Interviewer: The target is a hemerythrin domain-containing protein: MCFYCGCREIPLLRDYIAEHERVTDLGADLTKALRQDDLPTATHLLADIAAKLEDHWRGEEGGLFTAMREEDGYAEYIDKLIEEHRELRDLMATADLATNRDRELIIAAMDELTDHIAKEEDGLFPASLTALTGDQWERAMSAWQRAHGHDARSGQEHVRHGEFG

The starting nanobody, numbered sequentially, is: EVQLVESGGGVVQPGGSLRLSCAASGFTLGDFMMSWVRQAPGKGPEWVSSISGIIGIILYADSVKGRFTISRDNSKNTLYLQMNSLRPEDTALYYCAKEAGPRRQNYDYSSQGTLVTVSS

Designer: Every structure and every effect on binding described here comes from computation, not from an experiment.

Interviewer: What does L29I+M33F+E99W do to the nanobody?

Designer: Predicted affinity falls sharply. In the starting design, our reference, binder M33 rests against target L105 and binder E99 forms a salt bridge with target R101, while binder L29 makes no lasting contact. The mutant has no reliable pose, so its contacts cannot explain the loss.

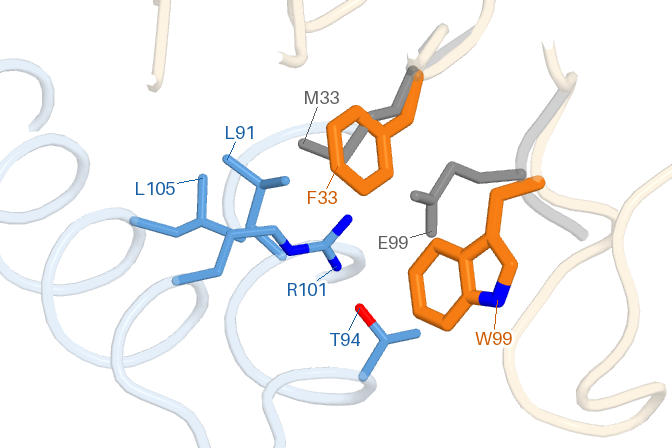
E99W and M33F are overlaid on the earlier pose, with old side chains gray, new ones orange, and target L91, T94, R101 and L105 blue. Dashes in these pictures mark polar contacts in a single prediction; some don't hold up in repeat predictions, and the text doesn't count them.

Interviewer: And M33F+E99W alone?

Designer: Again the modelled interaction is much weaker, with no dependable pose, so the loss does not require L29I. Two bulky rings may be hard to fit in this background, and the salt bridge to target R101 is no longer possible.

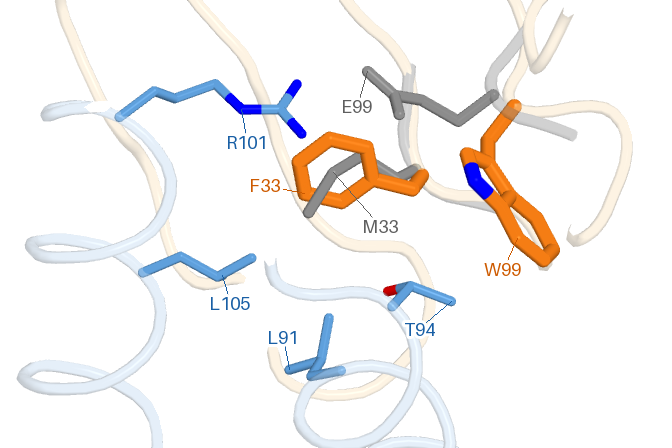
M33F+E99W is overlaid on the earlier pose beside target L91, T94, R101 and L105.

Interviewer: What about M33F+S50T+L59V?

Designer: Predicted affinity rises, and this becomes the reference. Binder F33 keeps methionine's contact with target L105 and also reaches target E87. Threonine at 50 grazes target L105 as well as R101, and the shorter valine at 59 still meets target E104 and L105, though binder I57 loses target L105 and A108. Nonpolar packing around target L105 may fit better, but no single mutation can take the credit.

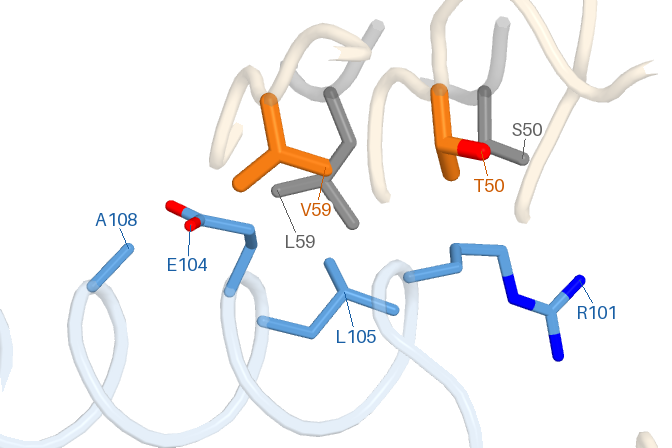
L59V and S50T are shown with target R101, E104, L105 and A108.

Interviewer: How does G53H+I55K fare?

Designer: The modelled interaction gets much weaker. Histidine leans on target E87 but loses glycine's backbone hydrogen bond to it. Lysine forms salt bridges with target E84 and E112, yet gives up isoleucine's packing against target E87 and L88 and sits near the positive target K119. The new charge pairs apparently cannot repay those costs.

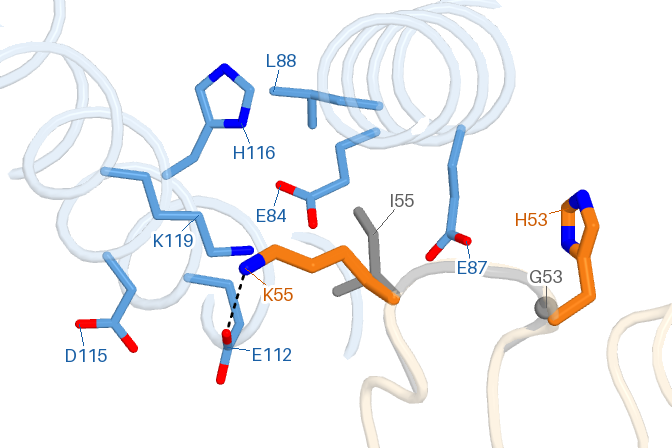
G53H+I55K is shown with target E84, E87, L88, E112 and K119.

Interviewer: What happens with S35T+G53I+Y107T?

Designer: Predicted affinity falls. Isoleucine at 53 keeps the backbone hydrogen bond to target E87 and adds packing, and binder position 35 still just brushes target R101. However, threonine at 107 loses tyrosine's light touch on that arginine, and binder F33 loses target L105. Those losses may outweigh the added contact.

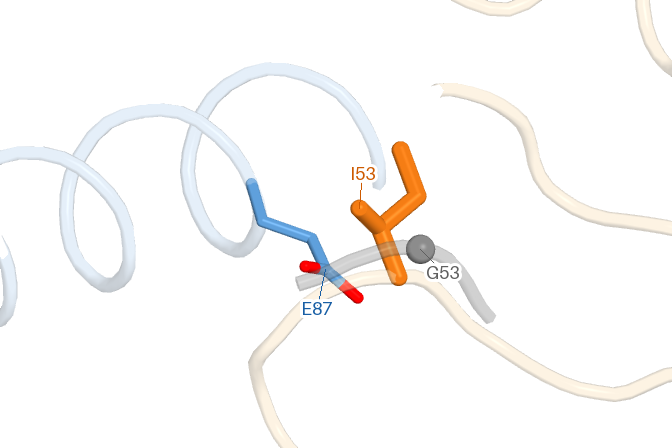
G53I is shown beside target E87.

Interviewer: And S52L+I55T?

Designer: It weakens the modelled interaction. Leucine lies against target E87 and L105 but cannot make serine's hydrogen bond to the glutamate. Threonine supplies its own hydrogen bond to target E87, while losing isoleucine's contact with target L88. That suggests a polar gain at binder position 55 is a poor trade for what the original pair provides.

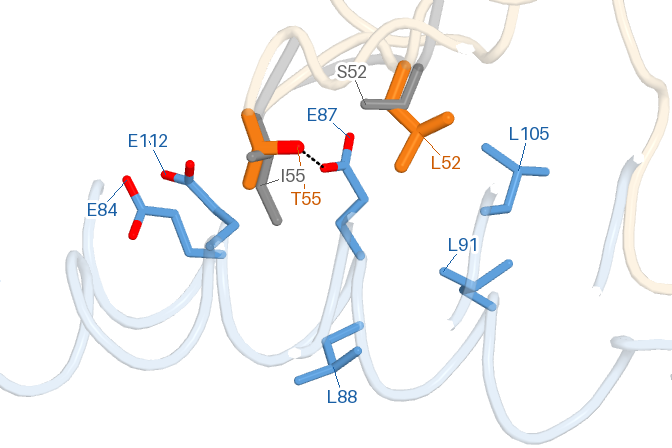
S52L+I55T is shown with target E84, E87, L88, L105 and E112.

Interviewer: What does S52D+I54V give?

Designer: A large fall in predicted affinity. Aspartate replaces a hydrogen bond donor with a negative charge beside target E87, and the backbone hydrogen bonds from binder positions 53 and 54 to that glutamate disappear. Valine touches target E83, E84 and E87, where isoleucine packs against target K80 and E83. Charge repulsion plausibly disturbs the loop.

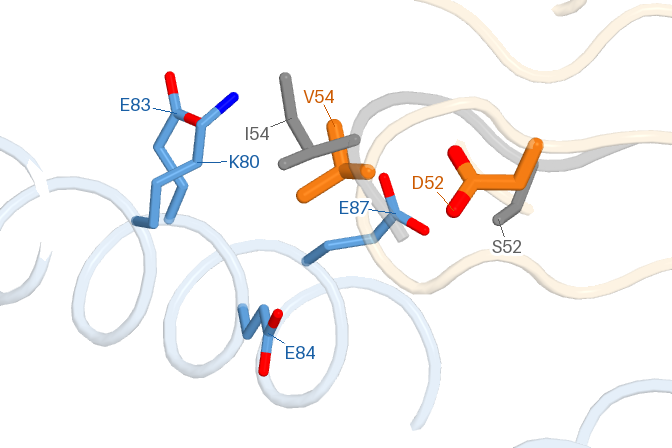
S52D+I54V is shown with target K80, E83, E84 and E87.

Interviewer: How about T50S+E99G?

Designer: The modelled interaction becomes far weaker. Glycine cannot keep the salt bridge to target R101, and serine lacks the methyl group of a threonine that grazes target R101 and L105. This may leave the patch poorly covered, but there is no trustworthy pose to check.

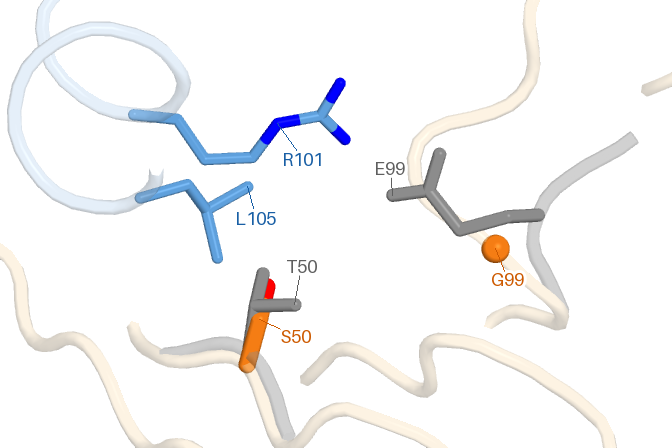
T50S+E99G is overlaid on the earlier pose beside target R101 and L105.

Interviewer: And F33K+E99Y?

Designer: Predicted affinity drops steeply. Lysine puts a charge where phenylalanine meets target E87 and L105, and tyrosine removes the charge paired with target R101. Either could hurt, and the mutant's placement is too uncertain to say which.

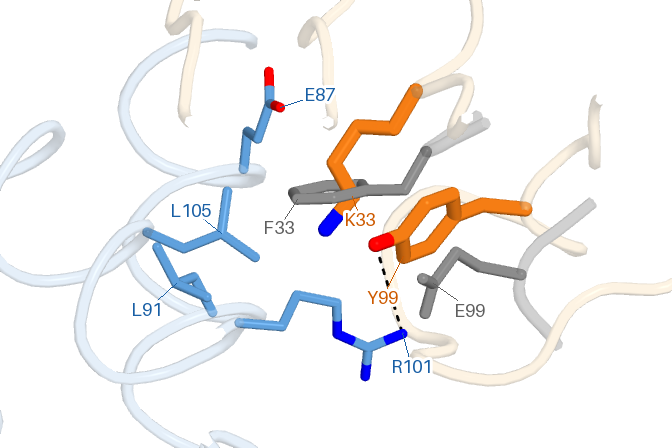
F33K+E99Y is shown with target E87, L91, R101 and L105.

Interviewer: What does I54R+P102S do?

Designer: Predicted affinity falls a long way. Arginine keeps the backbone hydrogen bond to target E87 and the contact with target E83, but loses target K80, perhaps because both are positive. Serine loses proline's faint touch on target T94. These small changes do not fully explain so large a drop.

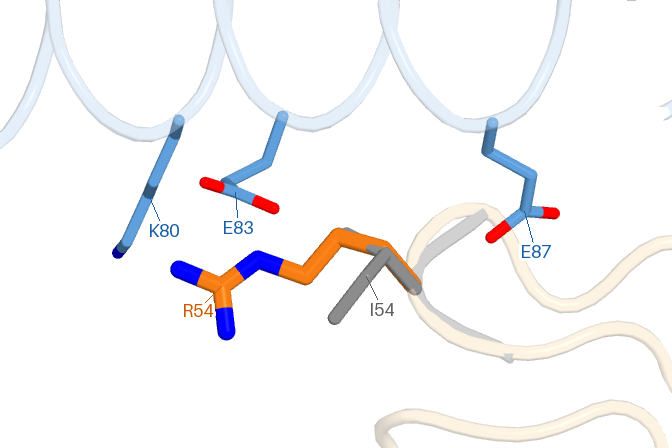
I54R is shown with target K80, E83 and E87.

Interviewer: What comes of E99W+P102G?

Designer: The modelled interaction gets stronger, making this the reference. Tryptophan trades the salt bridge for packing against target R101 and L105; its broad ring may suit both arginine's flat end and a leucine. Binder position 102 shifts its faint contact from target T94 to D90, and binder W47 gains target E104. E99W fares badly when paired only with M33F, so its effect seems to depend on binder T50, V59 or the flexible G102.

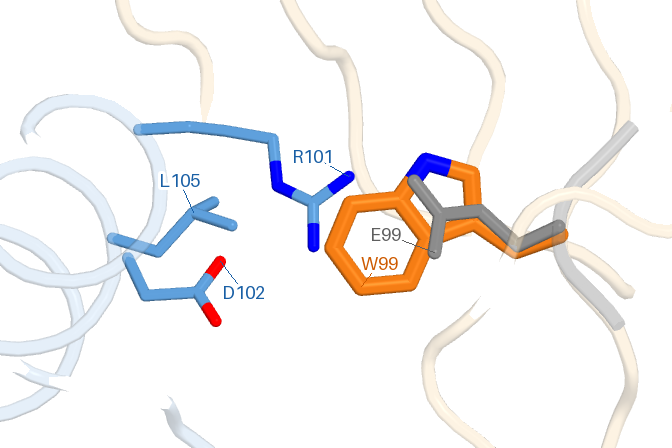
E99W is shown with target R101, D102 and L105.

Interviewer: What does G53P+I55L do?

Designer: It raises predicted affinity, and both mutations join the reference. Proline has no backbone NH to donate, and it packs against target E87 instead. Leucine keeps isoleucine's backbone hydrogen bond to target E87 and its contacts with target E84, E87 and L88, and also reaches target E112. Binder F33 loses target L105, but a stiffer loop or a better fitting side chain may more than compensate.

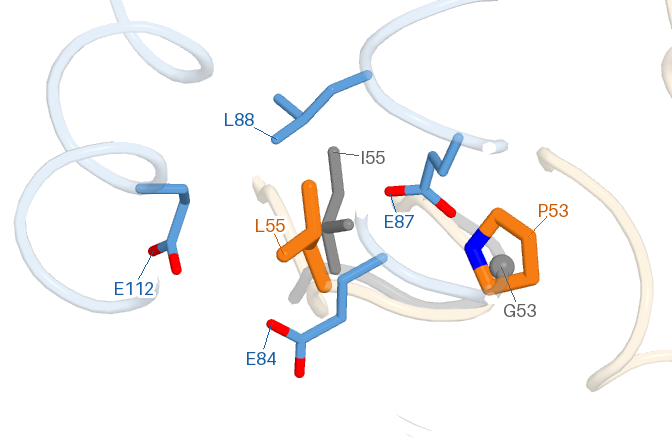
G53P+I55L is shown with target E84, E87, L88 and E112.

Interviewer: How does F33N+P53F+R103K compare?

Designer: The modelled interaction is far weaker. In the reference, binder F33 and P53 both rest on target E87; one becomes small and polar, the other bulky. Binder R103 only skims target D90 and T94. With no reliable pose for the mutant, the cause stays open.

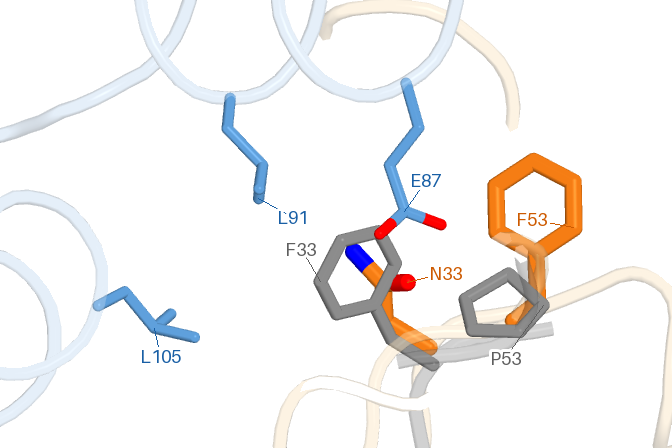
F33N and P53F are shown with target E87, L91 and L105.

Interviewer: And P53G+W99E?

Designer: Predicted affinity falls greatly. The backbone hydrogen bond to target E87 and the salt bridge to target R101 both return. But tryptophan's packing goes, binder W47 loses target E104, binder Q105 loses target T94, and binder Y107 loses its hydrogen bond to target R101. That wider network appears to be worth more than the restored bonds.

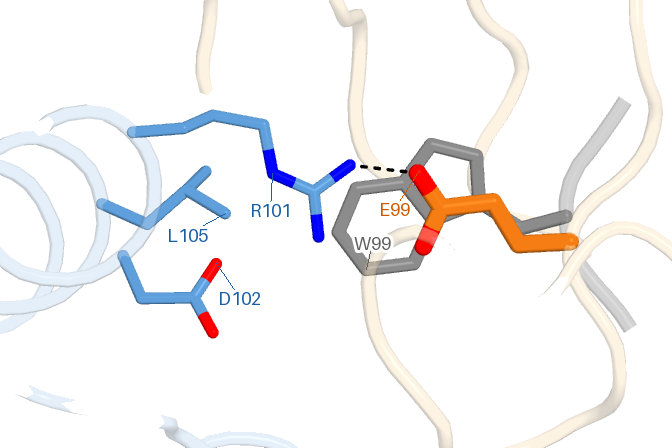
W99E is shown with target R101, D102 and L105.

Interviewer: What about F33R+V59I?

Designer: It greatly weakens the modelled interaction. Arginine replaces the ring against target E87, and isoleucine adds bulk where valine meets target E104 and L105. A charge near the target's leucines may be costly, though no dependable pose confirms that.

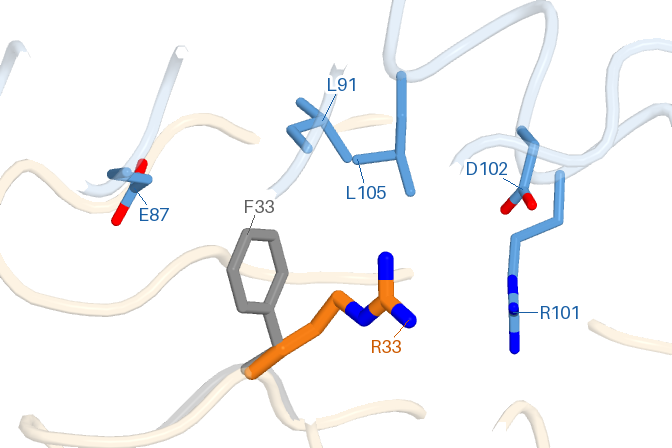
F33R is overlaid on the earlier pose beside target E87, L91, R101 and L105.

Interviewer: And F33W+P53L?

Designer: There is a steep fall in predicted affinity. Both mutations enlarge side chains that already touch target E87, so crowding is plausible, but the mutant cannot be placed with confidence.

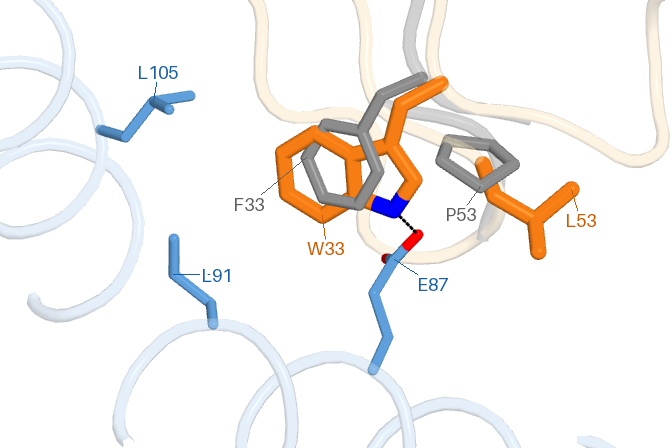
F33W+P53L is shown with target E87, L91 and L105.

Interviewer: Which design is best overall?

Designer: The one carrying M33F+S50T+G53P+I55L+L59V+E99W+P102G, with predicted affinity far above the start: EVQLVESGGGVVQPGGSLRLSCAASGFTLGDFFMSWVRQAPGKGPEWVSTISPILGIIVYADSVKGRFTISRDNSKNTLYLQMNSLRPEDTALYYCAKWAGGRRQNYDYSSQGTLVTVSS

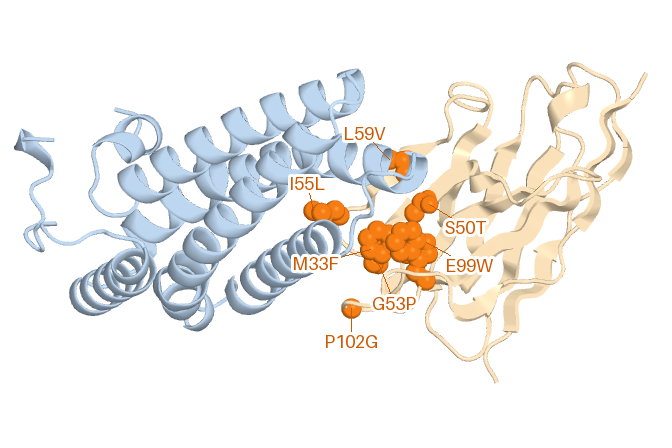
The final complex shows the target in pale blue, the binder in pale orange, and side chains that differ from the start as orange spheres.

Interviewer: What does this target want from a binder?

Designer: The predictions favor covering two helical patches. Around target E87, they favor a serine hydrogen bond from binder position 52, proline at 53, and nonpolar I54 and L55, whose backbones also bond to that glutamate. Binder L55 reaches target L88, and binder I57 covers target A108, A109 and E112.

Around target R101, E104 and L105, they favor the binder's aromatic W47 and W99 alongside compact T50 and V59, supported by a hydrogen bond from Y107 and a salt bridge from K65. Binder F33 and G102 belong to that favored combination.

They disfavor mutants with charge at binder positions 33, 52, 54 or 55, or extra bulk at 33 and 53 together. Since the mutations come in groups, these are preferences for combinations rather than rules for single residues.